# Designing a nanobody against a PadR family regulator

The target is a PadR family transcriptional regulator from an Acidobacteriota bacterium: MAAGDENMKEDVLGQFEQLVLTAVLSLGEDAYGPKIHEKVIELAERDVSIGSVYITLDRLEDKGHLASKPGRPPQWGGQARRYYRLRAAGQRALRQAFETSRRLQQTAEPMWEFKT

The starting nanobody is: QVQLQESGGGLVQAGGSLRLSCAASERTFRIIVMGWFRQGPGKEREFAAAIFTRSGYTYYADSVKGRFTISRDNDKNTVYLQMNSLKPDDTAVYYCAAATRFSSGFPLGPSDYNYWGQGTQVTVSS

Computed backbone of the complex, before any changes:
């Protein structure tokens, strides 16, 4: 059956996309740009630009993995924060990425030749 | 398909202000980012400012930071570049640009934008 591969060709999450989705998930109702950026730095244990986070959030929303809406505008003016949440497709994609990672770890774990 | 129309260019004395506008007329695809580039005499086209249309995040070249402000109207069809404290070095053709595809990094180069206006001349006299 040559058609089986088409059923498996949903977008594969890149590593940075996994970090951003995980950050959004972990923040719950506090998931807005700057907070997501802070969480991504924490999870990645390296510096990342806030611009790369905004590009990735926008891409994930266009892919149907995230939804966003503006929050209540601040009383002193300025722009309302934009809050993000995972859609069902985003949660499924993230869970699938975690399952793949687990299989990679299980395959590699007995084969390491060098101690850490 | 996106068509971009700039307006607001002209002649202004050093220290003065101008406001450029860019209207997007027809959109088959969502515009991800809109920006302004400029090209001075004998120079390459260079990035000046950009705004992400969903988040509202803005970014500026160092040469214009603090003097130029990019903004959008509420209907999301028009982008503005408020230019204050103009200098003769700001003399250039200013181009509006839009991207409907994601770049791998922040879209700072002309190749990151797939739609362009025809440009509007800004001349700053000393």
């Amino acid at each position: 059956m040559a058609a089986g591969d088409e059923n498996m060709k949903e977008d594969v999450l890149g590593q940075f996309e996994q970090l951003v989705l995980t950050a959004v998930l972990s923040l719950g109702e506090d998931a807005y740009g700057p907070k997501i950026h802070e969480k991504v730095i924490e999870l990645a244990e390296r510096d990342v630009s806030i611009g790369s986070v905004y590009i990735t959030l926008d891409r994930l929303e266009d892919k149907g993995h995230l939804a966003s809406k503006p929050g209540r505008p601040p009383q002193w003016g300025g722009q309302a924060r934009r809050y993000y949440r995972l859609r069902a497709a985003g949660q499924r994609a993230l869970r699938q990425a975690f399952e793949t990672s687990r299989r990679l770890q299980q395959t590699a774990e007995p084969m390491w030749e060098f101690k850490t | 398909q996106v068509q971009l129309q700039e307006s607001g260019g002209g002649l202004v004395q050093a220290g003065g202000s101008l406001r450029l506008s860019c209207a997007a007329s027809e959109r088959t695809f969502r515009i991800i980012v809109m920006g302004w580039f400029r090209q001075g005499p004998g120079k390459e086209r260079e990035f000046a400012a950009a705004i992400f249309t969903r988040s509202g995040y803005t970014y500026y070249a160092d040469s214009v930071k603090g003097r130029f402000t990019i903004s959008r109207d509420n209907d999301k069809n028009t982008v503005y570049l408020q230019m204050n404290s103009l200098k003769p070095d700001d003399t250039a053709v200013y181009y509006c640009a839009a991207a409907t595809r994601f770049s791998s990094g922040f879209p700072l180069g002309p190749s990151d934008y797939n739609y362009w206006g025809q440009g509007t001349q800004v001349t700053v006299s000393s």

The site is a helical stretch of the target, with Ile50, Gly51, Ser52, Tyr54 and Ile55 at one end and the charged Asp58, Arg59, Glu61 and Asp62 at the other. Target Arg82 lies on a nearby strand. Residues are numbered sequentially along each chain, without an antibody numbering scheme.

All structures and effects on binding here are computed, not measured. Each design is made from, and compared with, the best one so far, called the baseline.

## The arginines and the CDR2 surface

The first design changes nanobody arginine 54 to glutamine and tyrosine 57 to phenylalanine, both in CDR2. Arg54 forms salt bridges with target Asp58, Glu61 and Asp62 and touches Arg82, while Tyr57 rests on target Ile50 and Tyr54. Predicted affinity is far lower, and no reliable complex emerges. Losing the charge is a plausible cause, but the missing hydroxyl may also matter.

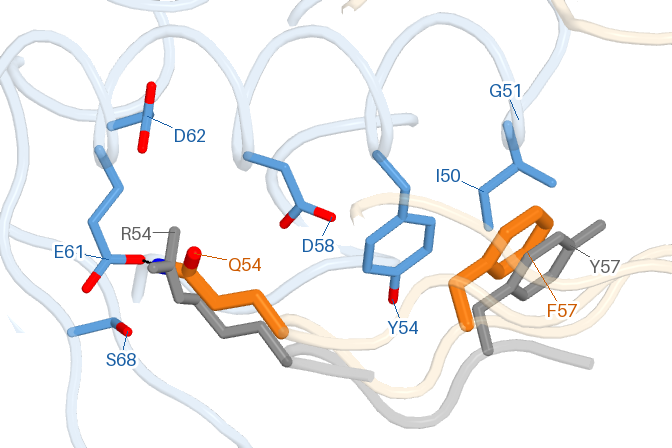
Arginine 54 to glutamine and tyrosine 57 to phenylalanine near target Tyr54, Asp58, Glu61 and Asp62, with old side chains gray, new ones orange and target residues blue. Only one of the repeated predictions is pictured each time, with dashes for its possible hydrogen bonds; the discussion ignores those that don't recur across predictions.

Next, tyrosine 57 to phenylalanine is paired with arginine 30 to serine. Arg30, in CDR1, bridges to target Asp58 and Asp62. Predicted binding is greatly reduced, again with no dependable placement. Both designs so far remove a positive charge and the same hydroxyl, so neither separates the two effects.

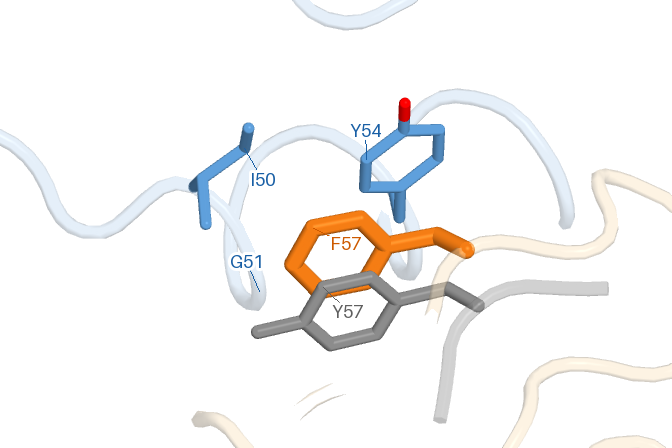
Tyrosine 57 to phenylalanine beside target Ile50, Gly51 and Tyr54.

Another design changes phenylalanine 52 to leucine in CDR2 and serine 103 to threonine in CDR3. Phe52 touches target Ile55, and Ser103 makes a backbone hydrogen bond with target Arg59. This design is predicted to bind much more tightly and becomes the baseline.

Thr103 keeps the bond, and Leu52 contacts target Tyr54, Ile55 and Asp58. Nanobody Ser55 now hydrogen-bonds to Asp58, while Arg54 loses its salt bridge there. The smaller leucine may let CDR2 settle against the helix, although either substitution could supply the gain.

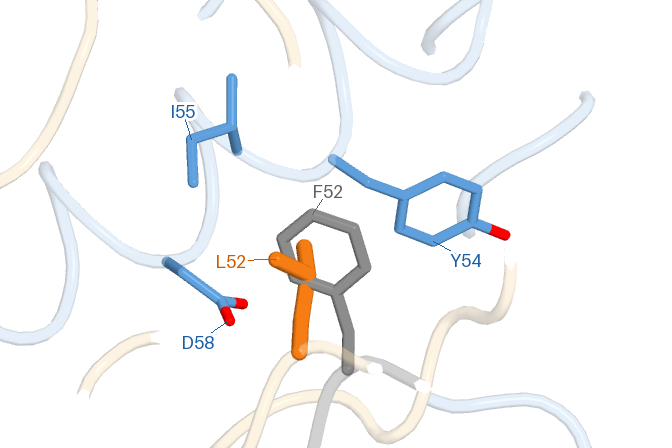
Phenylalanine 52 to leucine beside target Tyr54, Ile55 and Asp58.

## CDR3 along the helix

Within CDR3, serine 104 goes to valine and phenylalanine 106 to tryptophan. Ser104 only grazes target Ile55, Thr56 and Arg59, and Phe106 lies against Gly51. Predicted affinity is lower. Trp106 reaches target Gly51 and Ser52, Val104 finds no lasting contact, and nanobody Leu52 and Ser55 lose their hold on Asp58. Added bulk at either position may shift the nanobody.

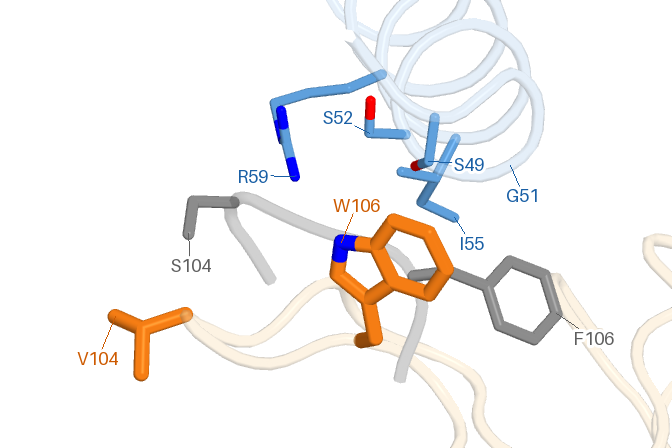
Serine 104 to valine and phenylalanine 106 to tryptophan near target Gly51, Ser52, Ile55 and Arg59.

Phenylalanine 102 to leucine replaces a ring that spans target Ile55, Asp58, Arg59 and Asp62. The design is predicted to bind much more weakly. Leu102 touches only Ile55, suggesting that a smaller hydrophobic group cannot cover both turns of the helix.

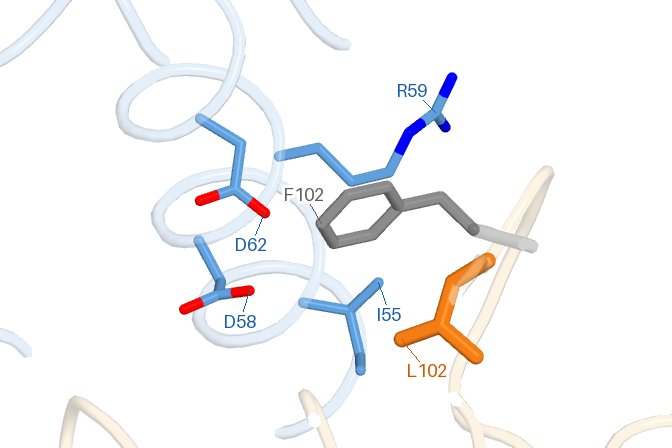
Phenylalanine 102 to leucine beside target Ile55, Asp58, Arg59 and Asp62.

## Polar contacts around the acidic patch

Serine 55 to arginine is combined with threonine 103 to aspartate. Ser55 hydrogen-bonds to target Asp58, and Thr103 has the backbone bond with Arg59. Predicted binding is sharply reduced, and the complex becomes uncertain. Each new charge looks complementary to its old partner, but arginine may be too large for this spot, or aspartate repelled by the target's nearby acids.

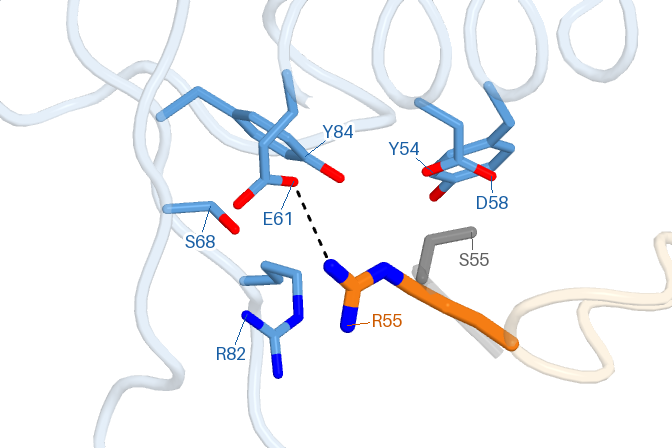
Serine 55 to arginine near target Tyr54, Asp58, Glu61 and Arg82.

Arginine 30 to serine is now made alone. In the baseline, Arg30 forms a salt bridge with target Asp62. Predicted affinity is much lower. Short, neutral Ser30 makes no persistent contact and no other contact changes are noted, which points to the salt bridge itself as important.

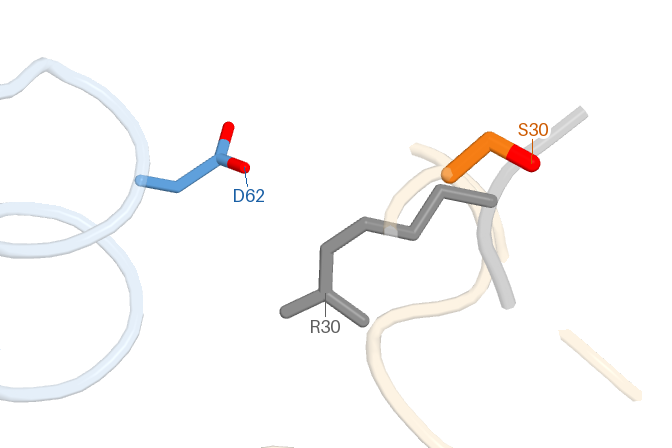
Arginine 30 to serine near target Asp62.

Arginine 54 to phenylalanine replaces a residue that leans on target Asp58 and pairs with Glu61 and Asp62. The design is predicted to bind far more weakly and cannot be placed reliably. A nonpolar ring offers bulk but presumably cannot satisfy these carboxylates.

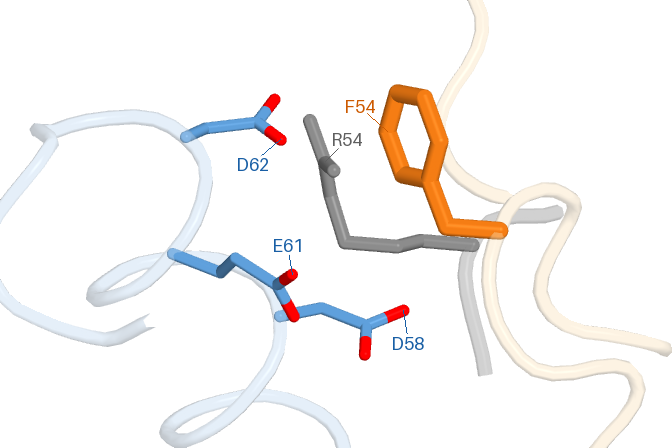
Arginine 54 to phenylalanine, overlaid on the baseline's pose, near target Asp58, Glu61 and Asp62.

The next design changes arginine 54 to lysine and tyrosine 57 to threonine. Alongside the salt bridges of Arg54, Tyr57 covers target Ile50, Gly51 and Tyr54. Predicted binding is greatly reduced, with no clear binding mode. Lysine keeps the charge but lacks arginine's broad hydrogen-bonding group, while threonine gives up the ring. Either loss could be responsible.

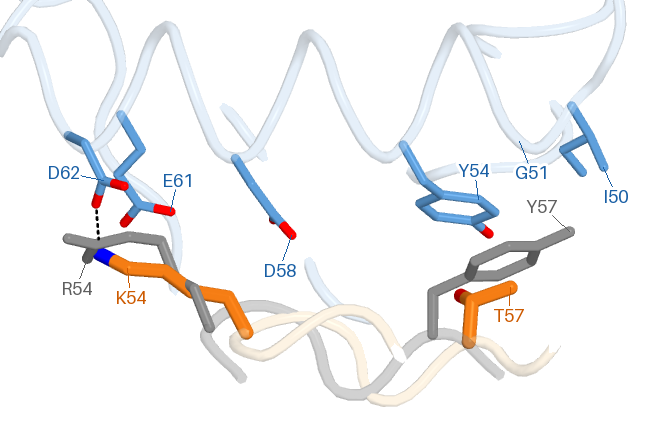
Arginine 54 to lysine and tyrosine 57 to threonine near target Ile50, Tyr54, Glu61 and Asp62.

## The rim and center of the site

Glycine 105 to methionine adds a side chain where CDR3 just brushes target Ser52 and Ile55. Predicted binding is essentially unchanged, and the baseline stays. Met105 reaches target Phe16 and Ser52, and nanobody Tyr59 meets Gly51, but Thr103 loses its bond with Arg59. The gains and the loss may cancel.

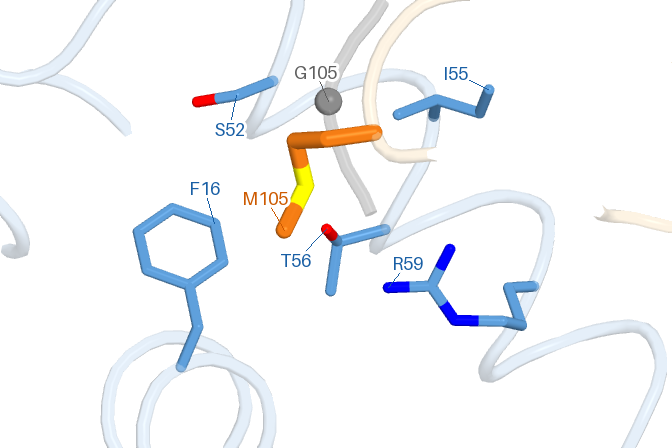
Glycine 105 to methionine near target Phe16, Ser52 and Ile55.

Leucine 52 to tyrosine and phenylalanine 102 to glutamate alter two residues that share target Ile55 and Asp58. Predicted affinity is far lower, and no trustworthy complex forms. Tyrosine may crowd CDR2, and glutamate would put negative charge beside Asp58 and Asp62, but their effects cannot be separated.

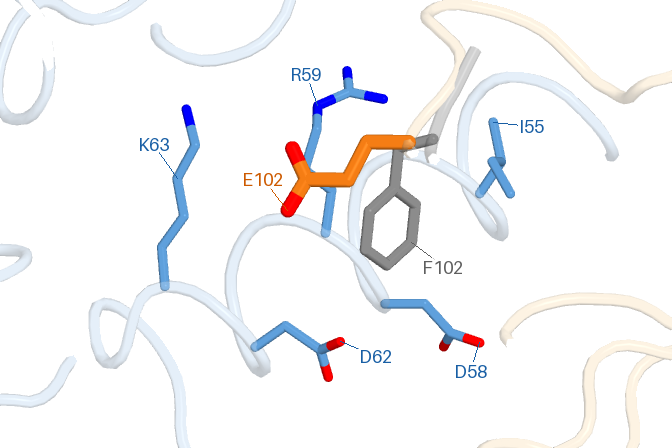
Phenylalanine 102 to glutamate, overlaid on the baseline's pose, near target Ile55, Asp58, Arg59 and Asp62.

Arginine 54 to histidine revisits the partner of target Glu61 and Asp62. Predicted binding is severely reduced, leaving the nanobody's position unresolved. Histidine is shorter and mostly neutral. Taken together, the replacements at 54 suggest a need for arginine's reach, charge and hydrogen bonding.

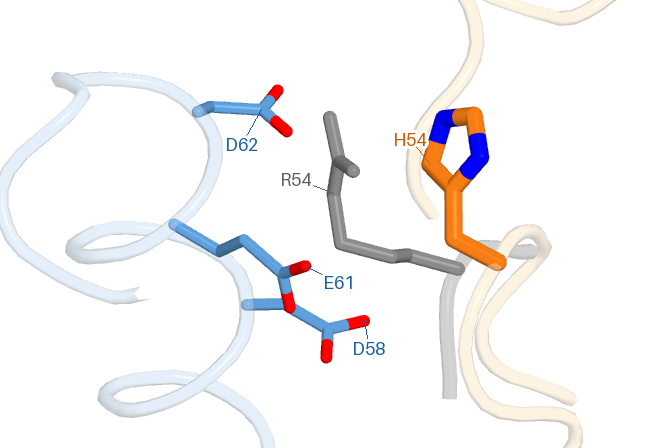
Arginine 54 to histidine, overlaid on the baseline's pose, near target Asp58, Glu61 and Asp62.

Phenylalanine 102 to isoleucine puts a branched side chain in place of the ring lying between target Ile55 and Asp62. This design is predicted to bind much more weakly. Like leucine, Ile102 retains only Ile55. Nanobody Leu52 and Ser55 lose Asp58, and the salt bridges that Arg30 and Arg54 gain there apparently do not compensate.

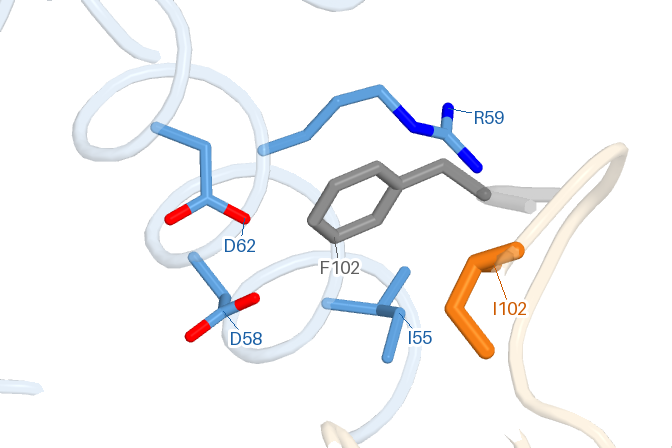
Phenylalanine 102 to isoleucine beside target Ile55, Asp58, Arg59 and Asp62.

Phenylalanine 102 to glycine removes the side chain over that same surface. Predicted affinity is again far lower. Gly102 has no stable contact, and the partners of target Asp58 change as they do with isoleucine. The ring therefore seems both to cover the helix and to help position CDR2.

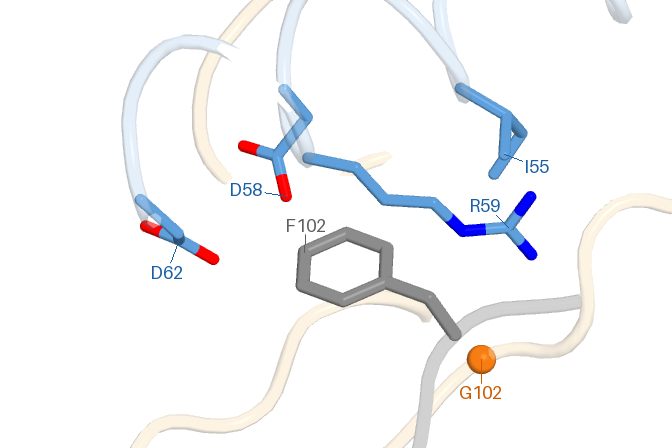
Phenylalanine 102 to glycine beside target Ile55, Asp58, Arg59 and Asp62.

## The surface around target Gly51

Phenylalanine 106 to leucine changes the CDR3 residue resting on target Gly51. Predicted binding is improved, and this design becomes the baseline. Leu106 contacts target Ser52 instead, while nanobody Tyr59 lies against Gly51 and hydrogen-bonds to its backbone. Arg54 also gains a backbone bond with Asp58. A smaller side chain may allow a closer fit, consistent with the earlier tryptophan design. The Tyr59 contacts alone may not explain the gain, since they also appear with Met105.

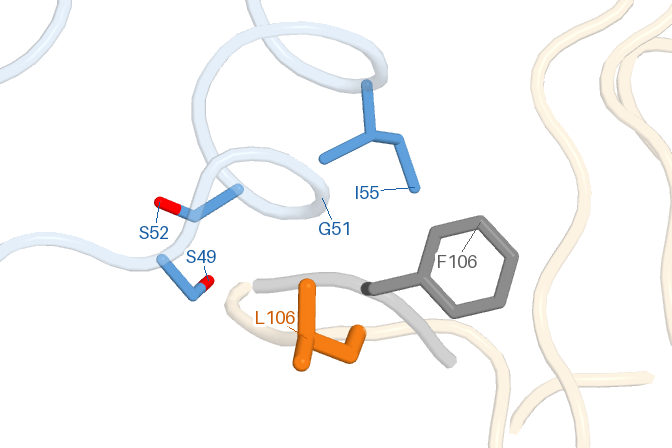
Phenylalanine 106 to leucine near target Gly51, Ser52 and Ile55.

Tyrosine 57 to methionine replaces the ring over target Ile50, Gly51 and Tyr54. Predicted affinity is much lower. Met57 touches the same residues, so its contacts alone do not explain the drop. Nanobody Leu52 loses Asp58 and Arg54 loses some contact with Asp62, suggesting that a flexible chain supports CDR2 less well than tyrosine.

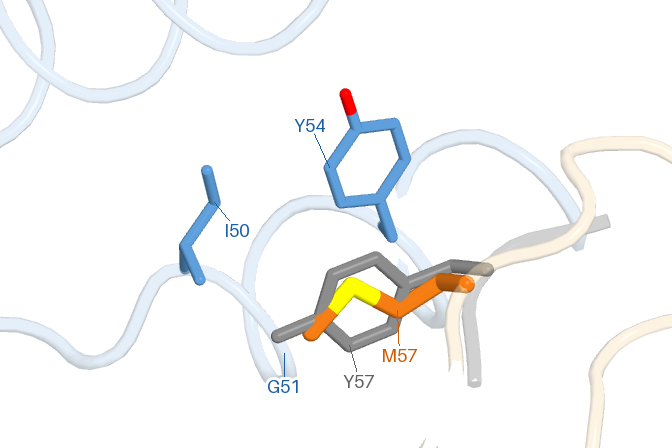
Tyrosine 57 to methionine beside target Ile50, Gly51 and Tyr54.

## What the target wants from a binder

The best design carries phenylalanine 52 to leucine, serine 103 to threonine and phenylalanine 106 to leucine. Its interface is modelled with confidence, and its predicted affinity is far higher than that of the starting nanobody.

Its sequence is: QVQLQESGGGLVQAGGSLRLSCAASERTFRIIVMGWFRQGPGKEREFAAAILTRSGYTYYADSVKGRFTISRDNDKNTVYLQMNSLKPDDTAVYYCAAATRFTSGLPLGPSDYNYWGQGTQVTVSS

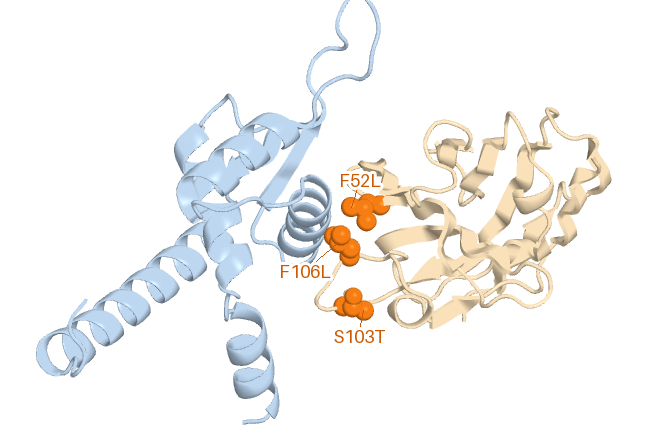
The final complex, with the target pale blue, the nanobody pale orange and side chains that differ from the start as orange spheres.

The predictions favor arginines at nanobody positions 30 and 54, facing target Asp62 and Glu61. They also favor two aromatic residues: Phe102 across the helix from target Ile55 to Asp62, and Tyr57 over target Ile50, Gly51 and Tyr54.

Around these anchors, modest side chains fare best. Leu106 suits target Ser52, and Leu52 and Thr103 are favored as a pair. Small, polar Ser55 hydrogen-bonds to target Asp58, though its contribution is never isolated.

The predictions argue against removing either arginine or trading either ring for a nonaromatic side chain. Extra bulk at 52, 55, 104 or 106 and acids at 102 or 103 also look unfavorable, but that evidence comes only from paired substitutions.